# Substitutions in a minibinder against ATP synthase epsilon chain

The target was the ATP synthase epsilon chain from Dadabacteria bacterium.

Target sequence: MTEISTLAEKLRLKIITPEKLVFDGEVEELVAPGQMGEFGVLPGHVPFLSVLFPGRLRFRTEESGENTLIIHGGLADVKDDTISILTDQSENPEEVDVSAAKKDAEAFQKELDELQDAEPSQREELDKKLRIARARAGE

Starting binder sequence: DDPPYIEEIKDFLRGMYRRLKRRLRLLESMSGSDDDEKEAAERELREMMDFVRKMYKRVEERDGDDDDDPDDDPDIFFDDDD

In silico complex, binder last:
């Protein structure tokens, strides 16, 4: 691994919902749930815009180390060492009922398995619910 | 009554929308690119803009009194880059 020695630069992370600014602070790195799988952001990352799927957002701060939030999908905008996350809702993993989430994921998966492929909007809604349940459950 | 972050959130959403719109305009003005790739990128940008617009509407609905004015926010479309 080649270390970038241009300075111990930090990213600025802002996480925003319609209700509030969930987080605003410096982070060392972020991993986000993109459409093509998880992607990481470090200082110096090129400008980048991506849709986010429901999943777990992970970021590391100097003060508290690894942090994780559950997000219900959204948008990531990376520019000038600032990451802005827009999401409909975020949840603290420590406050969710993991057992209930696992049951929900099983139920949503079963509903998806029973759907005919002719109902695309219903499939998309169930896919989103399933992804949220799996994020709550720990994937 | 109003959450202290409503105007900050609105300002942020306006800024995001302007950046997305600017990127879309830039992409539409390009020539010589693969048309299929350009069209896919344009579609993705429009979907992102729609997400931001919907979120802005949700913030306005929480702000209350402004909900009576359904197309009342031309500011989300104003940008210095005419």
């Amino acid at each position: 691994m080649t270390e970038i020695s241009t300075l111990a630069e930090k990213l600025r992370l802002k996480i925003i919902t319609p209700e509030k600014l969930v987080f605003d602070g410096e982070v060392e790195e972020l991993v986000a749930p993109g459409q093509m799988g998880e992607f990481g952001v470090l200082p110096g990352h090129v400008p980048f815009l991506s849709v986010l799927f429901p999943g777990r957002l992970r970021f590391r701060t100097e003060e508290s180390g690894e942090n994780t939030l559950i997000i219900h999908g959204g948008l990531a905008d990376v520019k000038d060492d600032t990451i802005s996350i827009l999401t409909d809702q975020s949840e603290n993993p420590e406050e969710v009922d993991v057992s209930a989430a696992k049951k929900d994921a099983e139920a949503f998966q079963k509903e998806l398995d029973e759907l005919q492929d002719a109902e695309p909007s219903q499939r998309e809604e169930l896919d989103k619910k399933l992804r949220i349940a799996r994020a709550r459950a720990g994937e | 009554d109003d959450p202290p972050y409503i105007e900050e959130i609105k300002d942020f959403l306006r800024g995001m929308y302007r950046r997305l719109k600017r990127r879309l305009r830039l992409l539409e003005s390009m020539s010589g690119s693969d048309d299929d790739e350009k069209e896919a990128a344009e579609r993705e940008l429009r979907e992102m803009m729609d997400f931001v617009r919907k979120m802005y509407k949700r913030v306005e609905e929480r702000d209350g009194d402004d909900d009576d004015d359904p197309d009342d926010d031309p500011d989300i479309f104003f940008d210095d880059d005419d």

All structures and binding outcomes here were predicted in silico, not measured.

1. The design carrying F51R and R58L scored far below the starting sequence, which remained the parent. In the binder's second helix, Phe51 had rested against target Gly74, Leu75 and Leu86, while Arg58 had touched target Pro18 and formed a salt bridge with target Asp88. The variant could not be placed reliably on the target. Putting a charge on a nonpolar patch and removing an ion pair were both plausible causes.

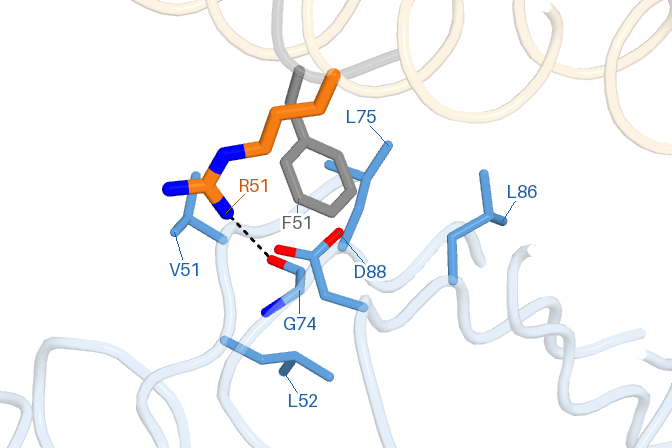
F51R beside target Gly74, Leu75 and Leu86, with the old side chain in gray, the new one in orange and target residues in blue. In every panel, a dashed line is a polar contact in that particular model; a bond that most other predictions lack is treated as absent in the text.

2. Together, I9Q and R58I were predicted to be strongly deleterious and were not kept. Ile9, in the binder's first helix, had lain against target Ile16 and Lys20. Glutamine made that position polar, and isoleucine at binder position 58 could not pair with the charge of target Asp88. No dependable binding mode emerged, so the loss could not be traced to either change.

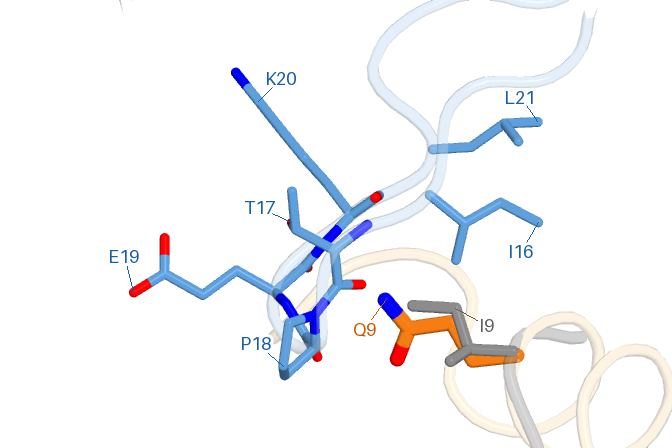
I9Q near target Ile16, Pro18 and Lys20, with the variant superimposed on the earlier design's pose.

3. With I9K alone, predicted affinity was lower, and the parent sequence stayed in place. The lysine still touched target Ile16 and added hydrogen bonds to the backbone of target Thr17 and Pro18, but the contact with target Lys20 was gone. The new bonds may not have repaid the cost of drawing a charged group partly out of water.

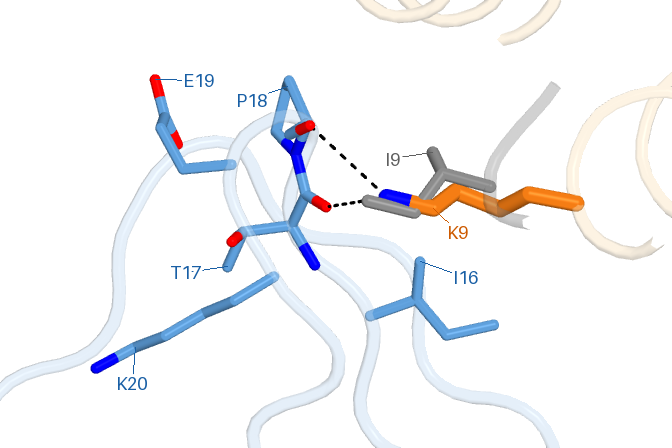
I9K alongside target Ile16, Thr17, Pro18 and Lys20.

4. The combination of F12R, L13I and L20Y underperformed the parent sequence in silico by a wide margin and was dropped. Along the binder's first helix, Phe12 had covered target Ile16, Ser84 and Leu86, Leu13 had also met target Leu86, and Leu20 had reached target Leu49. The modelled complex was too uncertain to show what replaced these contacts. Arginine on a largely hydrophobic surface was a likely liability, though the other substitutions may have contributed.

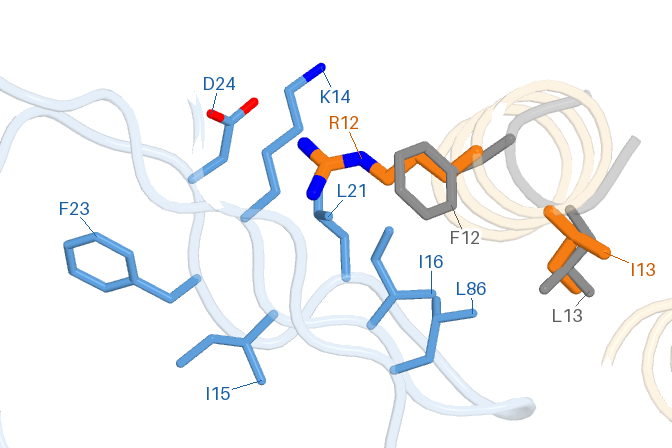
F12R and L13I near target Lys14, Ile16 and Leu86, with the variant overlaid on the earlier design's pose.

5. M55F was predicted to be beneficial, and this design became the parent sequence. Met55, in the binder's second helix, had contacted target Pro18, Leu86 and Thr87. Phenylalanine kept those partners and extended to target Ile16 and Thr17, although binder Ile9 lost touch with target Lys20. The broad, rigid ring probably covered this surface, where the target's strands meet a loop, more fully than flexible methionine had.

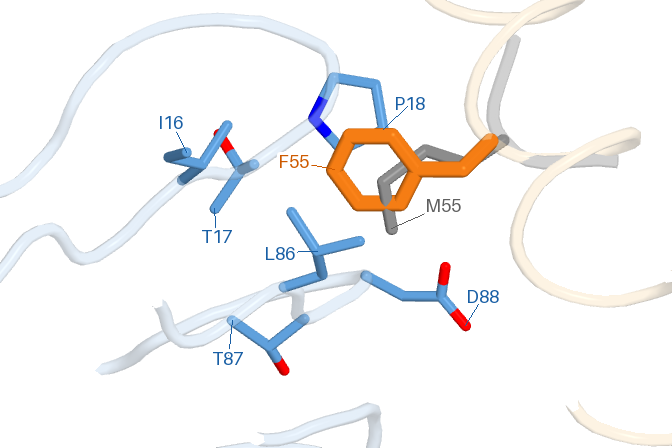
M55F among target Ile16, Thr17, Pro18, Leu86 and Thr87.

6. A design with F12Y and L20I scored above the parent sequence, and both substitutions were carried forward. Binder Tyr12 stayed against target Ser84 and gained a hydrogen bond to target Asp77, while the phenylalanine's contacts with target Ile16 and Leu86 were absent in this model. Binder Ile20 met target Leu49, as leucine had. Elsewhere, binder Glu47 reached target Val51, and binder Leu13 left target Leu86. Offering a hydroxyl to a carboxylate while keeping the ring was a plausible source of the gain, but neither substitution was tested alone.

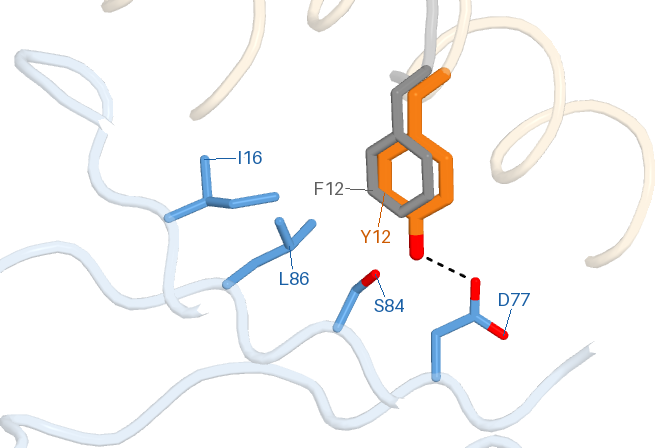
F12Y with target Ile16, Asp77, Ser84 and Leu86.

7. E44V was predicted to be neutral and was not adopted. Glu44, in the binder's second helix, had leaned on target Val51, which the shorter valine only grazed. Binder Tyr5, Arg19 and Glu47 also lost their packing against target Leu21, Lys79 and Val51, respectively. These contacts apparently contributed little.

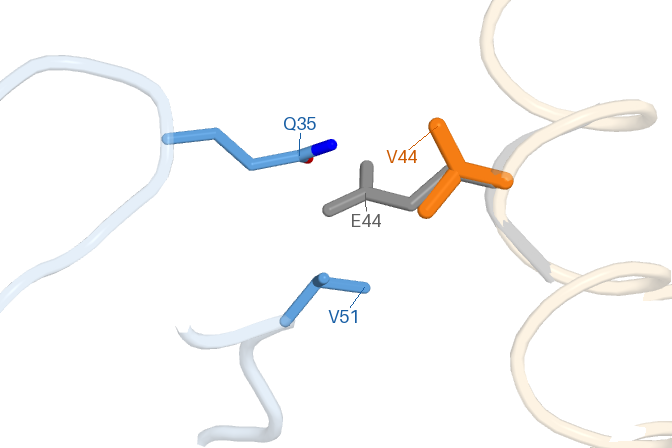
E44V next to target Gln35 and Val51.

8. The design combining I20L, F51M and R58F was expected to be a much weaker binder and was discarded. In the parent sequence, Ile20 had touched target Leu49, Phe51 had covered target Gly74, Leu75 and Leu86, and Arg58 had met target Pro18. The variant had no trustworthy placement. Since earlier parents had tolerated leucine at position 20, the loss of binder Phe51, Arg58 or both was the likelier cause.

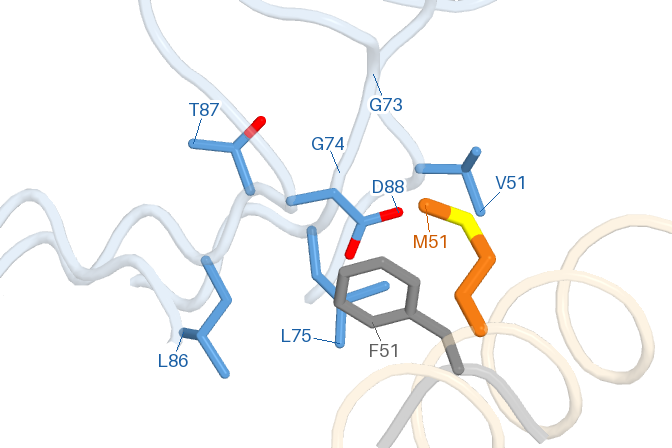
F51M beside target Val51, Gly74, Leu75 and Leu86.

9. With D1S, M16L and S33I, the design outperformed the parent sequence in silico and replaced it. Binder positions 1 and 33 lay in loops and had no lasting contact with the target before or after. In the first helix, binder Met16 had touched target Asp77 and Leu86, whereas Leu16 touched only Asp77. Binder Leu13 regained target Leu86, and binder Ile20 lost target Leu49. Leucine may have let the helix settle more favorably, but the contacts did not clearly explain the gain or single out a substitution.

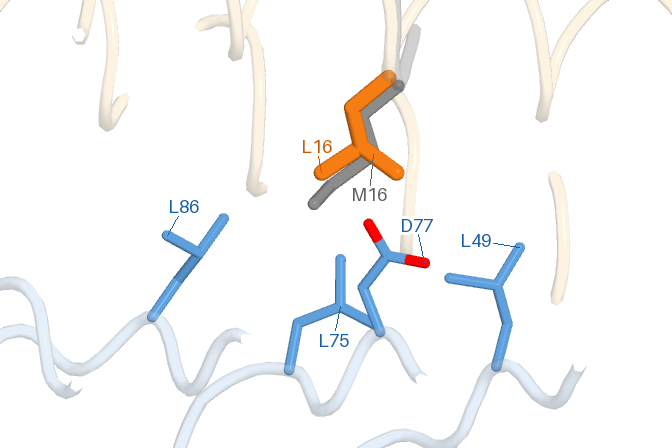
M16L near target Leu49, Leu75, Asp77 and Leu86.

10. Predicted affinity was essentially unchanged by P70E and D80G, so the parent sequence was retained. Both positions lay in the binder's acidic C-terminal loop. Removing proline and adding glycine can each loosen a backbone, but neither the old nor the new residues engaged the target consistently.

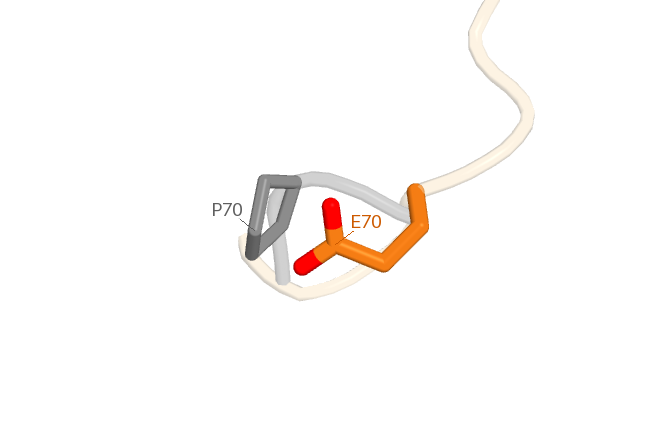
P70E with the old binder superimposed on the new pose and no target residue near enough to draw.

11. The design with E44T, D63A and D68E scored about level with the parent sequence and was set aside. Binder Glu44 had only brushed target Gln35 and Val51, and threonine kept just a glancing contact with Val51. Binder positions 63, in the second helix, and 68, in a loop, had no regular partner on the target. As in design 7, the charge at position 44 seemed dispensable.

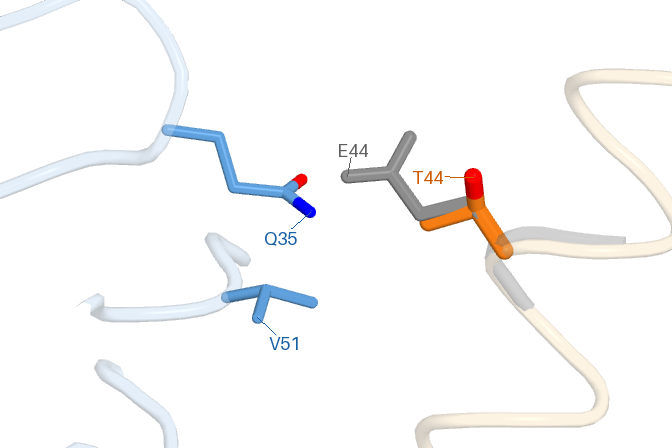
E44T with target Gln35 and Val51.

12. E42I, Y56H and D66T were jointly predicted to be neutral, and none was kept. The first two sat in the binder's second helix and the third in the following loop. None held a persistent target contact in either form, which probably explained why such different side chains were tolerated.

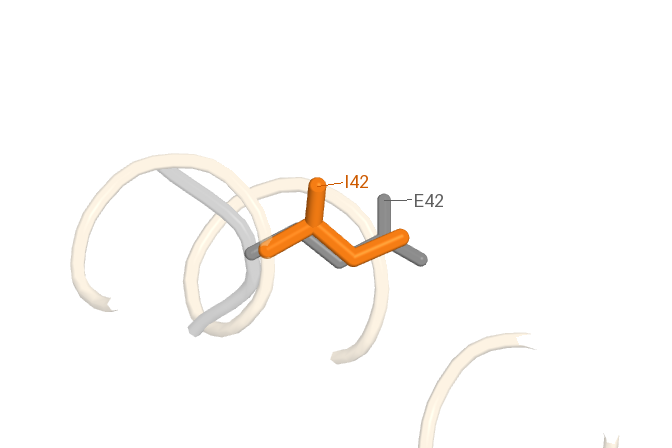
E42I, with no target residue close enough to be shown.

13. Combining A41R, D63A and D66T left predicted affinity about the same, and the parent sequence stood. Binder positions 41 and 63 in the second helix and 66 in the loop remained outside the interface. Binder Arg62 lost its hydrogen bond to the backbone of target Glu19 at no evident cost, suggesting that this bond was not essential.

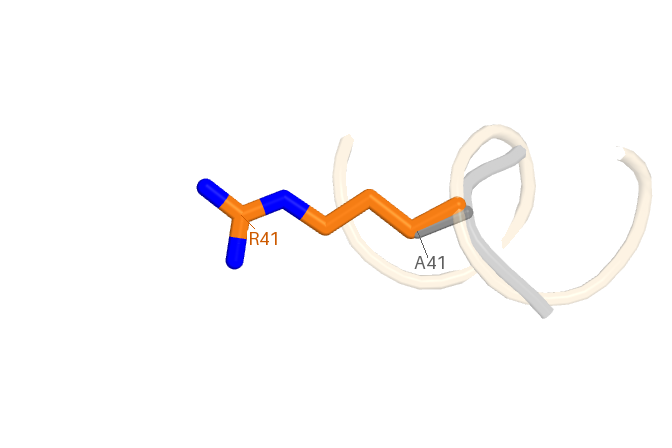
A41R, with no target residue within drawing distance.

14. Predicted affinity was far lower with Y12L, R19N and R58Y, which were rejected. Binder Leu12 still touched target Leu86 but lacked the tyrosine's hydrogen bond to target Asp77 and its contact with target Ser84. Arg19, in the binder's first helix, had formed a salt bridge with target Asp77 despite lying against the like-charged target Lys79, whereas asparagine held no stable contact. Binder Tyr58 kept target Pro18 but traded the salt bridge with target Asp88 for a hydrogen bond to target Glu19. Elsewhere, binder Tyr5 gained hydrogen bonds to the backbone of target Thr17 and Lys20, binder Ile20 regained target Leu49, and binder Leu13 lost target Leu86. Stripping both target aspartates of their polar partners probably outweighed the additions, though each substitution's share was unknown.

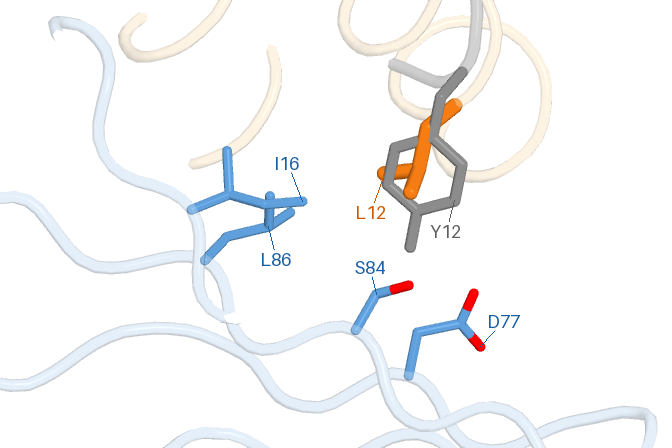
Y12L near target Ile16, Asp77, Ser84 and Leu86.

15. The D72E design performed much like the parent sequence in silico and was not carried forward. The substitution lengthened a side chain in the binder's C-terminal loop while keeping its charge, and neither residue made sustained contact with the target.

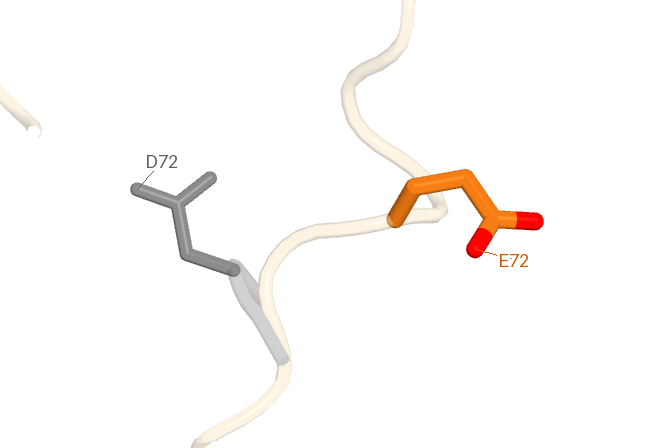
D72E with the old binder overlaid on the new pose and no target residue close enough to appear.

16. L16Q scored far below the parent sequence and was not kept. Binder Leu16 had rested against target Asp77, and glutamine formed a hydrogen bond to it instead. Binder Tyr12 lost target Ser84, and binder Arg62 lost its bond to the backbone of target Glu19. As in design 14, binder Tyr5 bonded to the backbone of target Thr17 and Lys20, and binder Ile20 met target Leu49. Since methionine and leucine had both served at position 16, the site appeared to favor a nonpolar side chain, perhaps because shielding an amide from water cost more than its hydrogen bond returned.

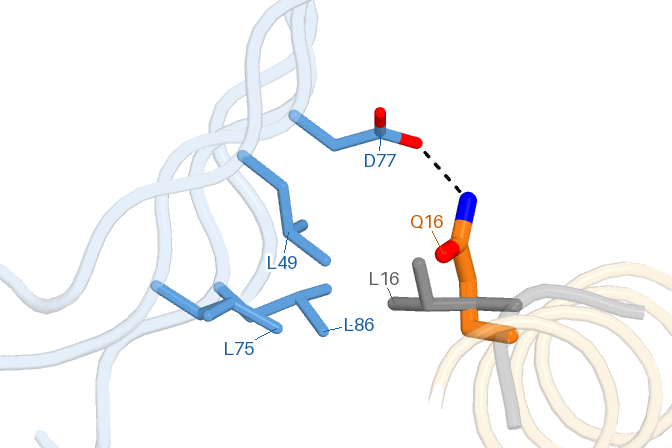
L16Q among target Leu49, Leu75, Asp77 and Leu86.

Design 9 was the best overall, with a predicted affinity far higher than that of the starting sequence. It carried D1S, F12Y, M16L, L20I, S33I and M55F.

Final binder sequence: SDPPYIEEIKDYLRGLYRRIKRRLRLLESMSGIDDDEKEAAERELREMMDFVRKFYKRVEERDGDDDDDPDDDPDIFFDDDD

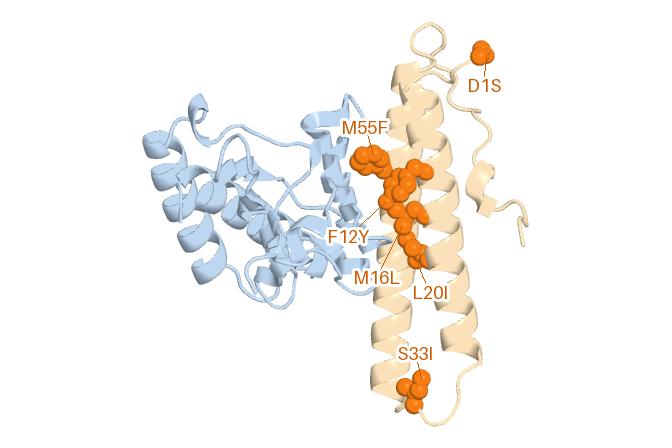
The whole final complex, with the target in pale blue, the binder in pale orange and side chains that differ from the start as orange spheres.

The predictions favored a binder that covered the target's strands around Ile16, Leu75 and Leu86 with nonpolar side chains: Ile9, Leu13 and Leu16 from the binder's first helix, and Met48, Phe51 and Phe55 from its second. Phenylalanine at position 55 was the only gain isolated to one substitution. Around this core, the favored binder met target Asp77 with the hydroxyl of Tyr12 and the charge of Arg19, and target Asp88 with Arg58. Support for those three binder residues, and for Phe51, came only from combined substitutions.

The predictions disfavored lysine at binder position 9 and glutamine at 16, even though both added hydrogen bonds. Every design that removed the aromatic ring at binder position 12 or 51, or replaced Arg58, scored far below its parent. Designs that changed only residues at the rim of the interface or away from it made little predicted difference.